The target is a PTS EIIB type-1 domain-containing protein from Blautia.

Target sequence: MREKRISKEIDFKEMAQAFLEGAGGRENIISCYNCITRLRLKVKEHTAVDEEKIKDSGAAAVFWPEADLLHIVLGPQVFDVAREMKKLMEK

Starting nanobody, numbered sequentially along the chain: EVQLVESGGGLVQPGGSLTLSCAASGSISSIDAMAWYRQAPGKKRELVAGIFRGGLILYADSVKGRFTISRDNAKNSVYLQMNSLRAEDTAVYYCAVELDDDYGTMHWGQGTLVTVSS

Here is the predicted structure of the unmutated complex.
């Protein structure tokens, strides 16, 4: 009956690290924030982004509304992942 | 064009209750998620509660057990029942929707003020 929530919560730190790396590293990310379902990143170089790594790390979908705007669809997990991303971006 | 109308804010004593309502109208074919955010003076806007397509619900830790989000899909409406209110819940509360399109378009209401004070 009890869901394995503990493993999912531990994965948020790993997911954020993988998304940061997949987005081309901290140096490639100009800004990072979330909306209700999506992590939204403005990047310097589109070609530095490894979309397959991002998809393999828990993203439901990846969109590019603009050439330098990356959306990672996460659903409700986005709030926990964004919190971890903020910590990584502040370092 | 999407329009969001919030209502239900006001002045309430600590320990009291309020119900916030938000109705989305206009050219809405699909809503991916609806949420309540709040912004206290001098603070950043923060998530309070979200309700997602399929019925999943998320609460900020600070409101778990006290607030309940619900929705009426036929009316494209979302509600926030706020119980056991505290002074730190004082804020402008904003309804937000995220549409199910490639841009994930976000729409925001104008906000409704909740003041918790004796």

All structures, and all gains or losses in binding, are computed rather than measured.

## Variant 1: D32L

Asp32, in the binder's CDR1, only grazes target Thr37. D32L makes predicted binding essentially no different. The leucine does settle against Thr37, but this small nonpolar contact apparently adds little. The starting design remains the parent sequence.

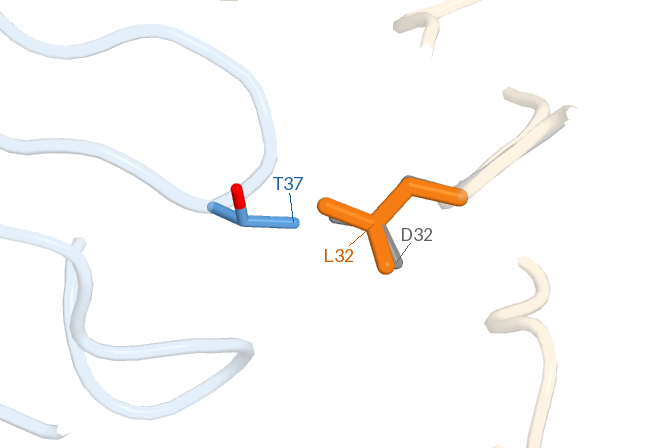
D32L beside target Thr37, with the old side chain in gray, the new one in orange and the target in blue. Here and below, any dashes link polar atoms that lie close in one sampled model; the text goes by what most predictions agree on, which may be fewer bonds.

## Variant 2: E98Y

Glu98 in CDR3 lies against target Ile36 and Thr37, hydrogen-bonds to their backbone and the Thr37 side chain, and forms salt bridges with target Arg38 and Arg40. Carrying E98Y, the binder is predicted to be severely impaired relative to the parent sequence. No reliable bound arrangement emerges, probably because a bulky, neutral ring cannot reproduce the carboxylate's polar network. Glu98 stays.

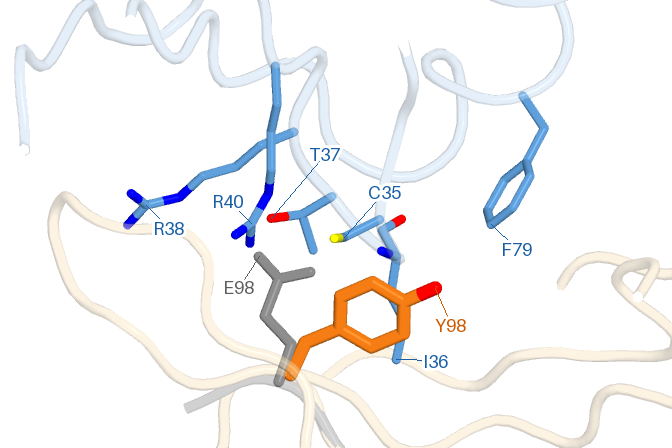
E98Y overlaid on the parent pose, with target Cys35, Ile36, Thr37, Arg38, Arg40 and Phe79.

## Variant 3: A33S, F52Y, G104A

Binder Ala33 rests on target Ile36, and binder Phe52 covers target Ile36, Thr37, Gly75 and Pro76. Gly104 in CDR3 makes a backbone hydrogen bond to target Arg40. With A33S, F52Y and G104A together, predicted binding deteriorates. The binder cannot be placed with confidence. Each mutation adds bulk at a contact, and two add hydroxyls near nonpolar surface, but the blame cannot be apportioned. None is kept.

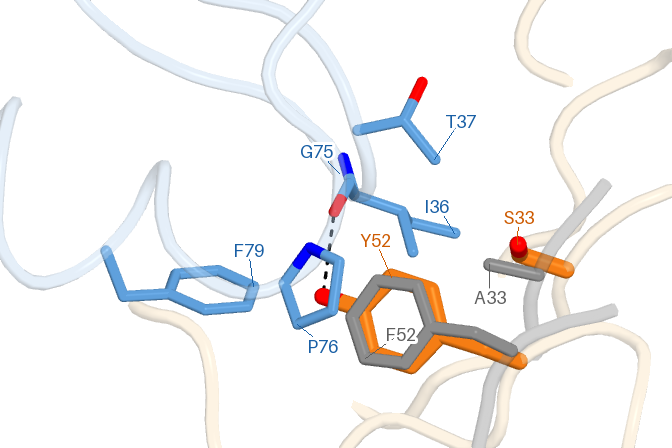
F52Y and A33S with target Ile36, Thr37, Gly75, Pro76 and Phe79.

## Variant 4: L58F

Leu58 in CDR2 leans on target Phe79. The thing to know about L58F is that it leaves the modelled interaction about as strong as before. The new ring still meets Phe79, and binder Tyr103 picks up a contact with target Glu66. Either hydrophobic side chain seems to serve, and the parent sequence keeps leucine.

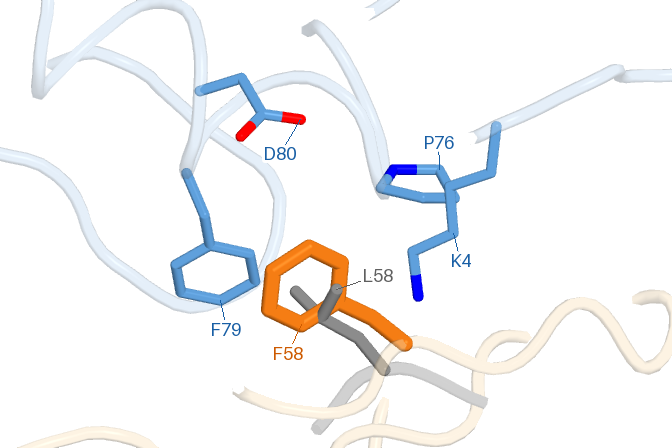
L58F with target Lys4, Pro76, Phe79 and Asp80.

## Variant 5: A35P

The methyl group of binder Ala35 sits against target Ile36. Set against the parent sequence, the A35P variant is expected to bind far more weakly. It has no convincing docked position and is dropped. Proline removes a backbone NH and restricts the chain, which may distort the strand that supports this contact.

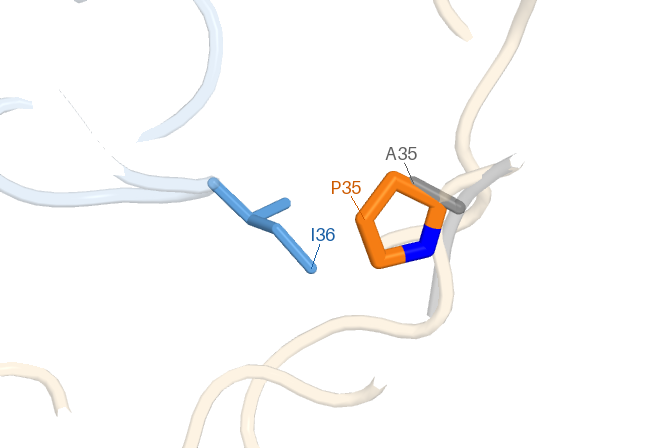
A35P superimposed on the parent pose, next to target Ile36.

## Variant 6: V97W

Val97, at the base of CDR3, only brushes target Ile36. With V97W, the complex is predicted to form more readily. The tryptophan is just as marginal a partner for Ile36, but the binder's framework Tyr37 now meets target Phe79. The benefit may therefore be indirect, through a shift in how the binder sits. V97W enters the parent sequence.

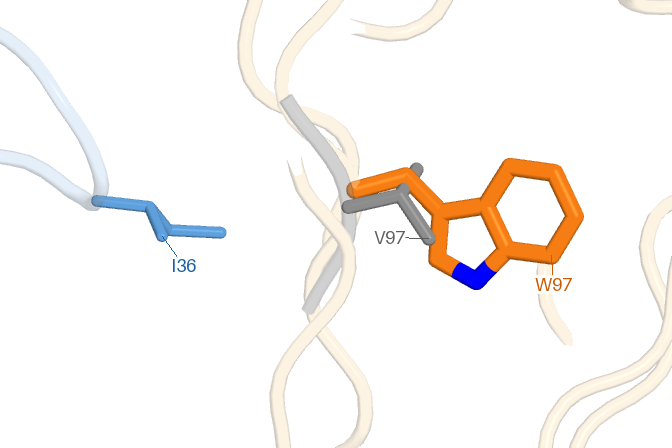
V97W and target Ile36.

## Variant 7: E98I

Binder Glu98 ties the target's Ile36–Thr37 loop to its Arg38 and Arg40. E98I makes predicted binding much weaker, and no dependable complex results. Isoleucine could in principle pack here, but its side chain offers neither hydrogen bonds nor charge, which suggests that packing alone is insufficient. The mutation is discarded.

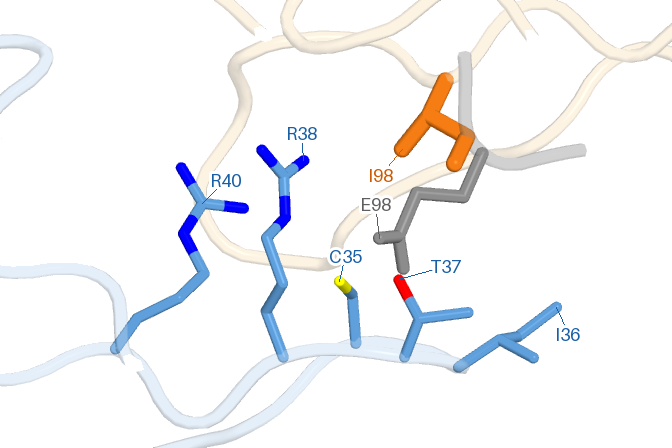
E98I with target Cys35, Ile36, Thr37, Arg38 and Arg40.

## Variant 8: D101E, D102I, G104R

In CDR3, Asp101 and Asp102 make backbone hydrogen bonds to target Arg38, and Gly104 makes one to target Arg40. Carrying D101E, D102I and G104R, the binder is impaired in computed binding.

Glu101 keeps its bond, Ile102 only skims target Arg38 and Pro65, and Arg104 finds no stable partner. Binder Glu98 also loses its salt bridge to Arg40. A long, positive side chain near the target's arginines is a plausible cause, though this variant does not isolate it. The parent sequence is unchanged.

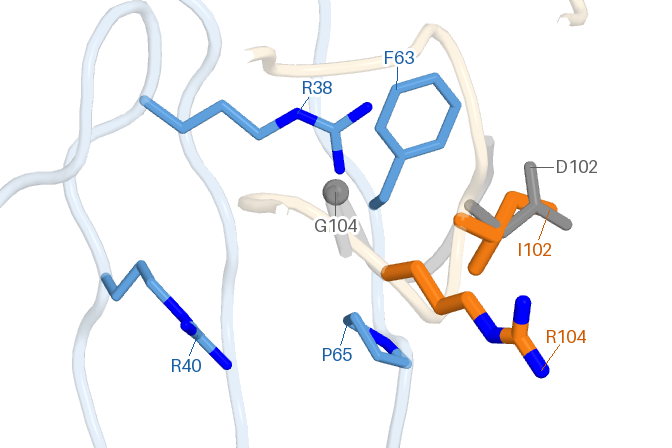
D102I and G104R with target Arg38, Arg40, Phe63 and Pro65.

## Variant 9: A33K

Binder Ala33 offers a small nonpolar surface to target Ile36. With A33K, predicted binding deteriorates sharply relative to the parent sequence. The binder's placement becomes uncertain, presumably because a long, charged side chain fits poorly against the isoleucine. Alanine is retained.

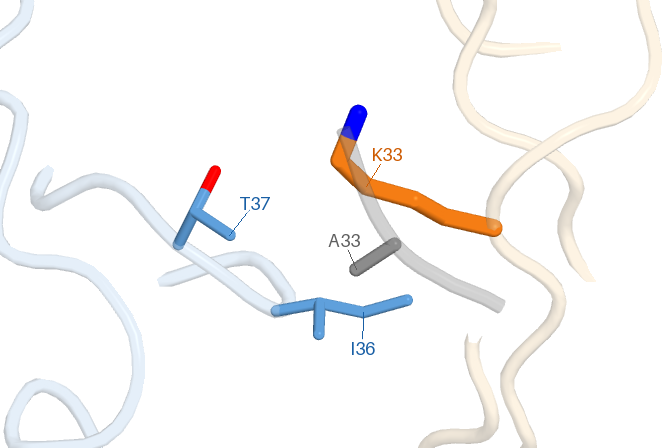
A33K near target Ile36 and Thr37.

## Variant 10: E98H

The carboxylate of binder Glu98 accepts hydrogen bonds from the target's Ile36–Thr37 loop and pairs with its Arg38 and Arg40. The point about E98H is that it greatly weakens the predicted interaction. There is no trustworthy pose to inspect. Histidine can hydrogen-bond, so the site seems to need glutamate's charge and shape beyond mere polarity. Glu98 is kept.

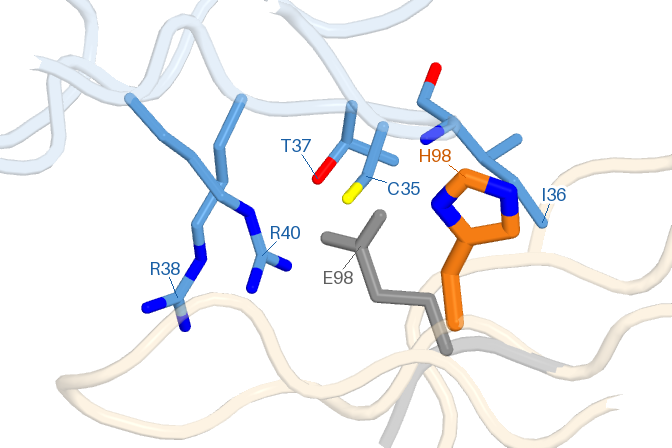
E98H laid onto the parent pose, with target Cys35, Ile36, Thr37, Arg38 and Arg40.

## Variant 11: M34W, D100S, Y103N

On the binder, Met34 scarcely reaches target Ile36, Asp100 has no consistent target contact, and Tyr103 lies on target Pro65. Taking M34W, D100S and Y103N together versus the parent sequence, the variant is predicted to bind tighter.

Trp34 makes no lasting contact, Ser100 grazes target Arg38, and Asn103 lightly touches target Arg38, Arg40, Pro65 and His71. Binder Tyr37 loses its contact with target Phe79. These changes do not explain the gain, and no single mutation can be credited. All three join the parent sequence.

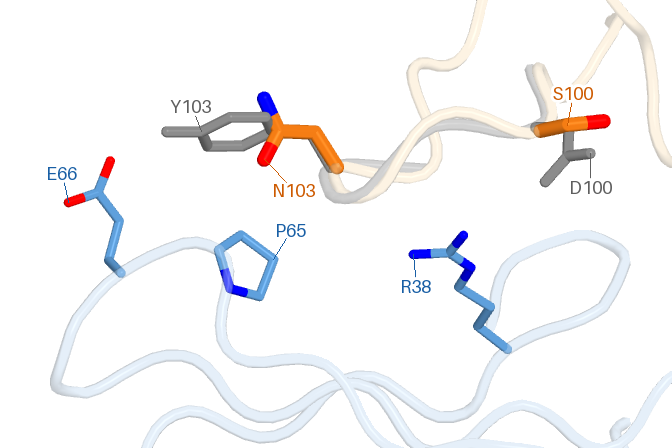
Y103N and D100S with target Arg38, Pro65 and Glu66.

## Variant 12: A96W, E98F, N103W

Binder Ala96 is at the fringe of target Ile36, and binder Asn103 skims target Arg38, Arg40, Pro65 and His71, while Glu98 holds the CDR3 salt bridges. With A96W, E98F and N103W, the complex is expected to form far less readily. No well-defined binding mode remains. Losing the glutamate could suffice, given its single mutations, so little can be said about the tryptophans. The set is dropped.

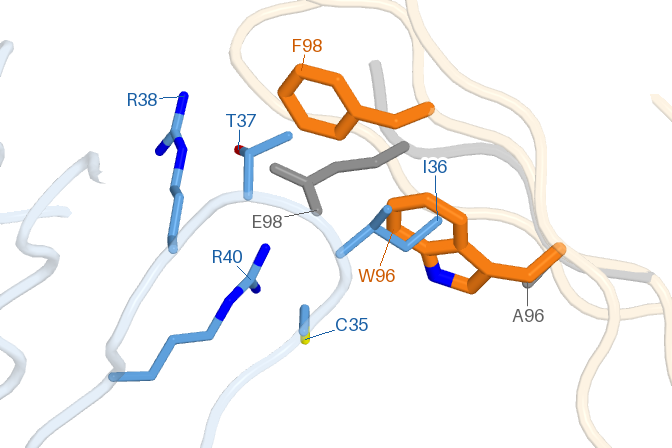
E98F and A96W overlaid on the parent pose, with target Cys35, Ile36, Thr37, Arg38 and Arg40.

## Variant 13: A33D

Ala33 in CDR1 is part of the surface that cradles target Ile36. A33D makes modelled binding far weaker and is not kept.

The aspartate only brushes target Ile36 and Thr37. Binder Tyr37 comes away from Ile36, which it contacts in the parent sequence, and binder Phe52 leaves target Gly75. New contacts, from binder Leu58 to target Pro76 and binder Glu98 to target Arg38, do not compensate. With both charges faring badly, position 33 probably needs to be small and nonpolar.

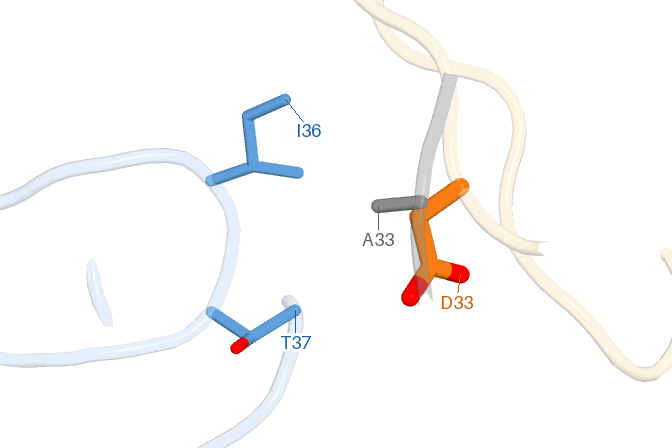
A33D beside target Ile36 and Thr37.

## Variant 14: G104W

Binder Gly104 engages target Arg40 through a backbone hydrogen bond. Carrying G104W, the binder is heavily impaired in predicted binding and has no clear position on the target. Glycine likely permits a close approach or a loop conformation that side chains hinder, consistent with the combinations containing alanine or arginine here. Glycine stays.

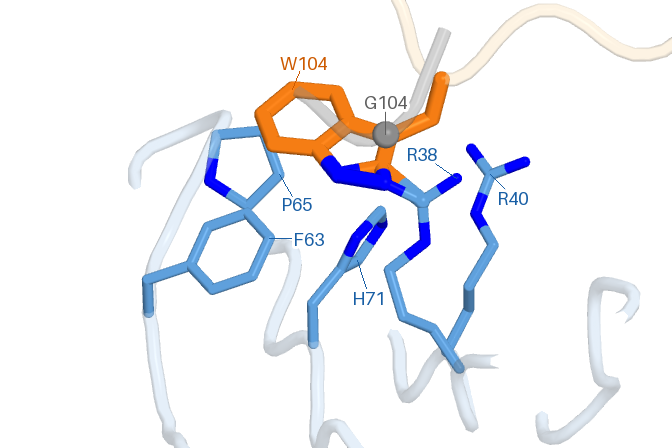
G104W with target Arg38, Arg40, Phe63, Pro65 and His71.

## Variant 15: D102I

In the current parent sequence, Asp102 makes a backbone hydrogen bond to target Arg38 and rests against target Phe63. With D102I, computed binding improves, and the mutation is carried forward.

Both contacts persist. The backbone bond does not require aspartate, and a hydrocarbon side chain is probably a better neighbour for the aromatic ring. The loss in variant 8 thus likely came from the accompanying mutations or the different parent sequence.

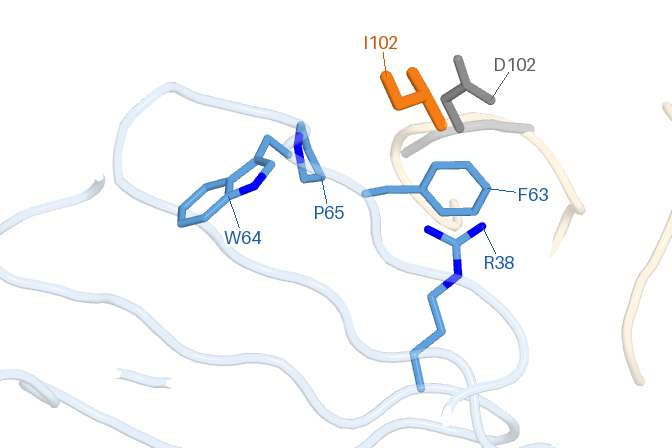
D102I with target Arg38, Phe63, Trp64 and Pro65.

## Variant 16: A33V, R53Y, G104D

Binder Ala33 abuts target Ile36, Arg53 in CDR2 has no regular target partner, and binder Gly104 bonds to target Arg40. What A33V, R53Y and G104D do together is weaken the predicted interaction drastically. The complex is too uncertain to read. Crowding at 33 or 104 would fit the other variants, even though aspartate might seem a natural partner for Arg40, but the effects cannot be separated. None is adopted.

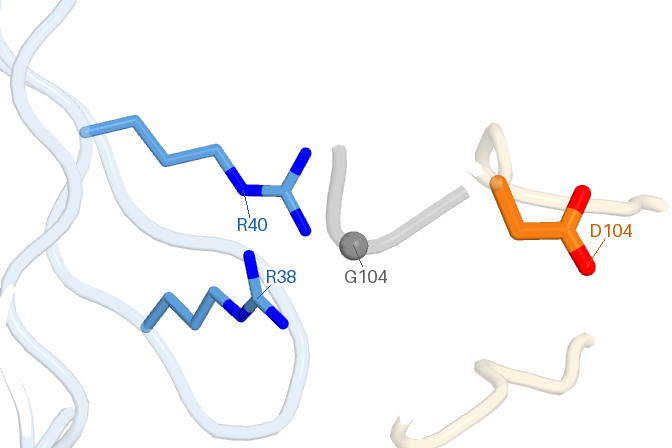
G104D superimposed on the parent pose, with target Arg38 and Arg40.

## The resulting design

The best design is variant 15, which carries M34W, V97W, D100S, D102I and Y103N. It is predicted to bind far better than the start, with moderate confidence in the modelled interface.

Its sequence: EVQLVESGGGLVQPGGSLTLSCAASGSISSIDAWAWYRQAPGKKRELVAGIFRGGLILYADSVKGRFTISRDNAKNSVYLQMNSLRAEDTAVYYCAWELSDINGTMHWGQGTLVTVSS

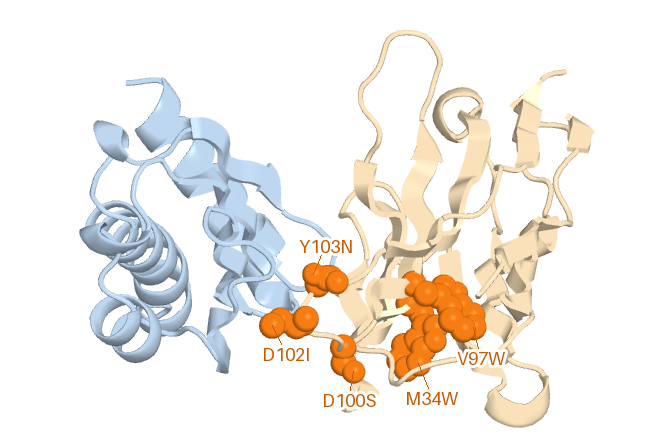
The whole complex, with the target in pale blue, the binder in pale orange and side chains that differ from the start as orange spheres.

## What this target wants

Above all, the predictions favor glutamate at binder position 98, bonding to the target's Ile36–Thr37 loop and pairing with its Arg38 and Arg40. Around target Ile36 they favor the binder's small Ala33 and Ala35, flanked by Tyr37, Phe52 and Met106. Target Pro76 and Phe79 take hydrophobic cover from binder Leu47, Phe52, Leu56 and Leu58, with phenylalanine about as good at 58.

In CDR3, they favor backbone hydrogen bonds from positions 101, 102 and 104 to the target's arginines, with glycine at 104 and isoleucine at 102 against target Phe63. Tryptophan at 97 appears to help indirectly. They argue against aromatic or aliphatic replacements for Glu98, charge at 33, proline at 35 and bulk at 104.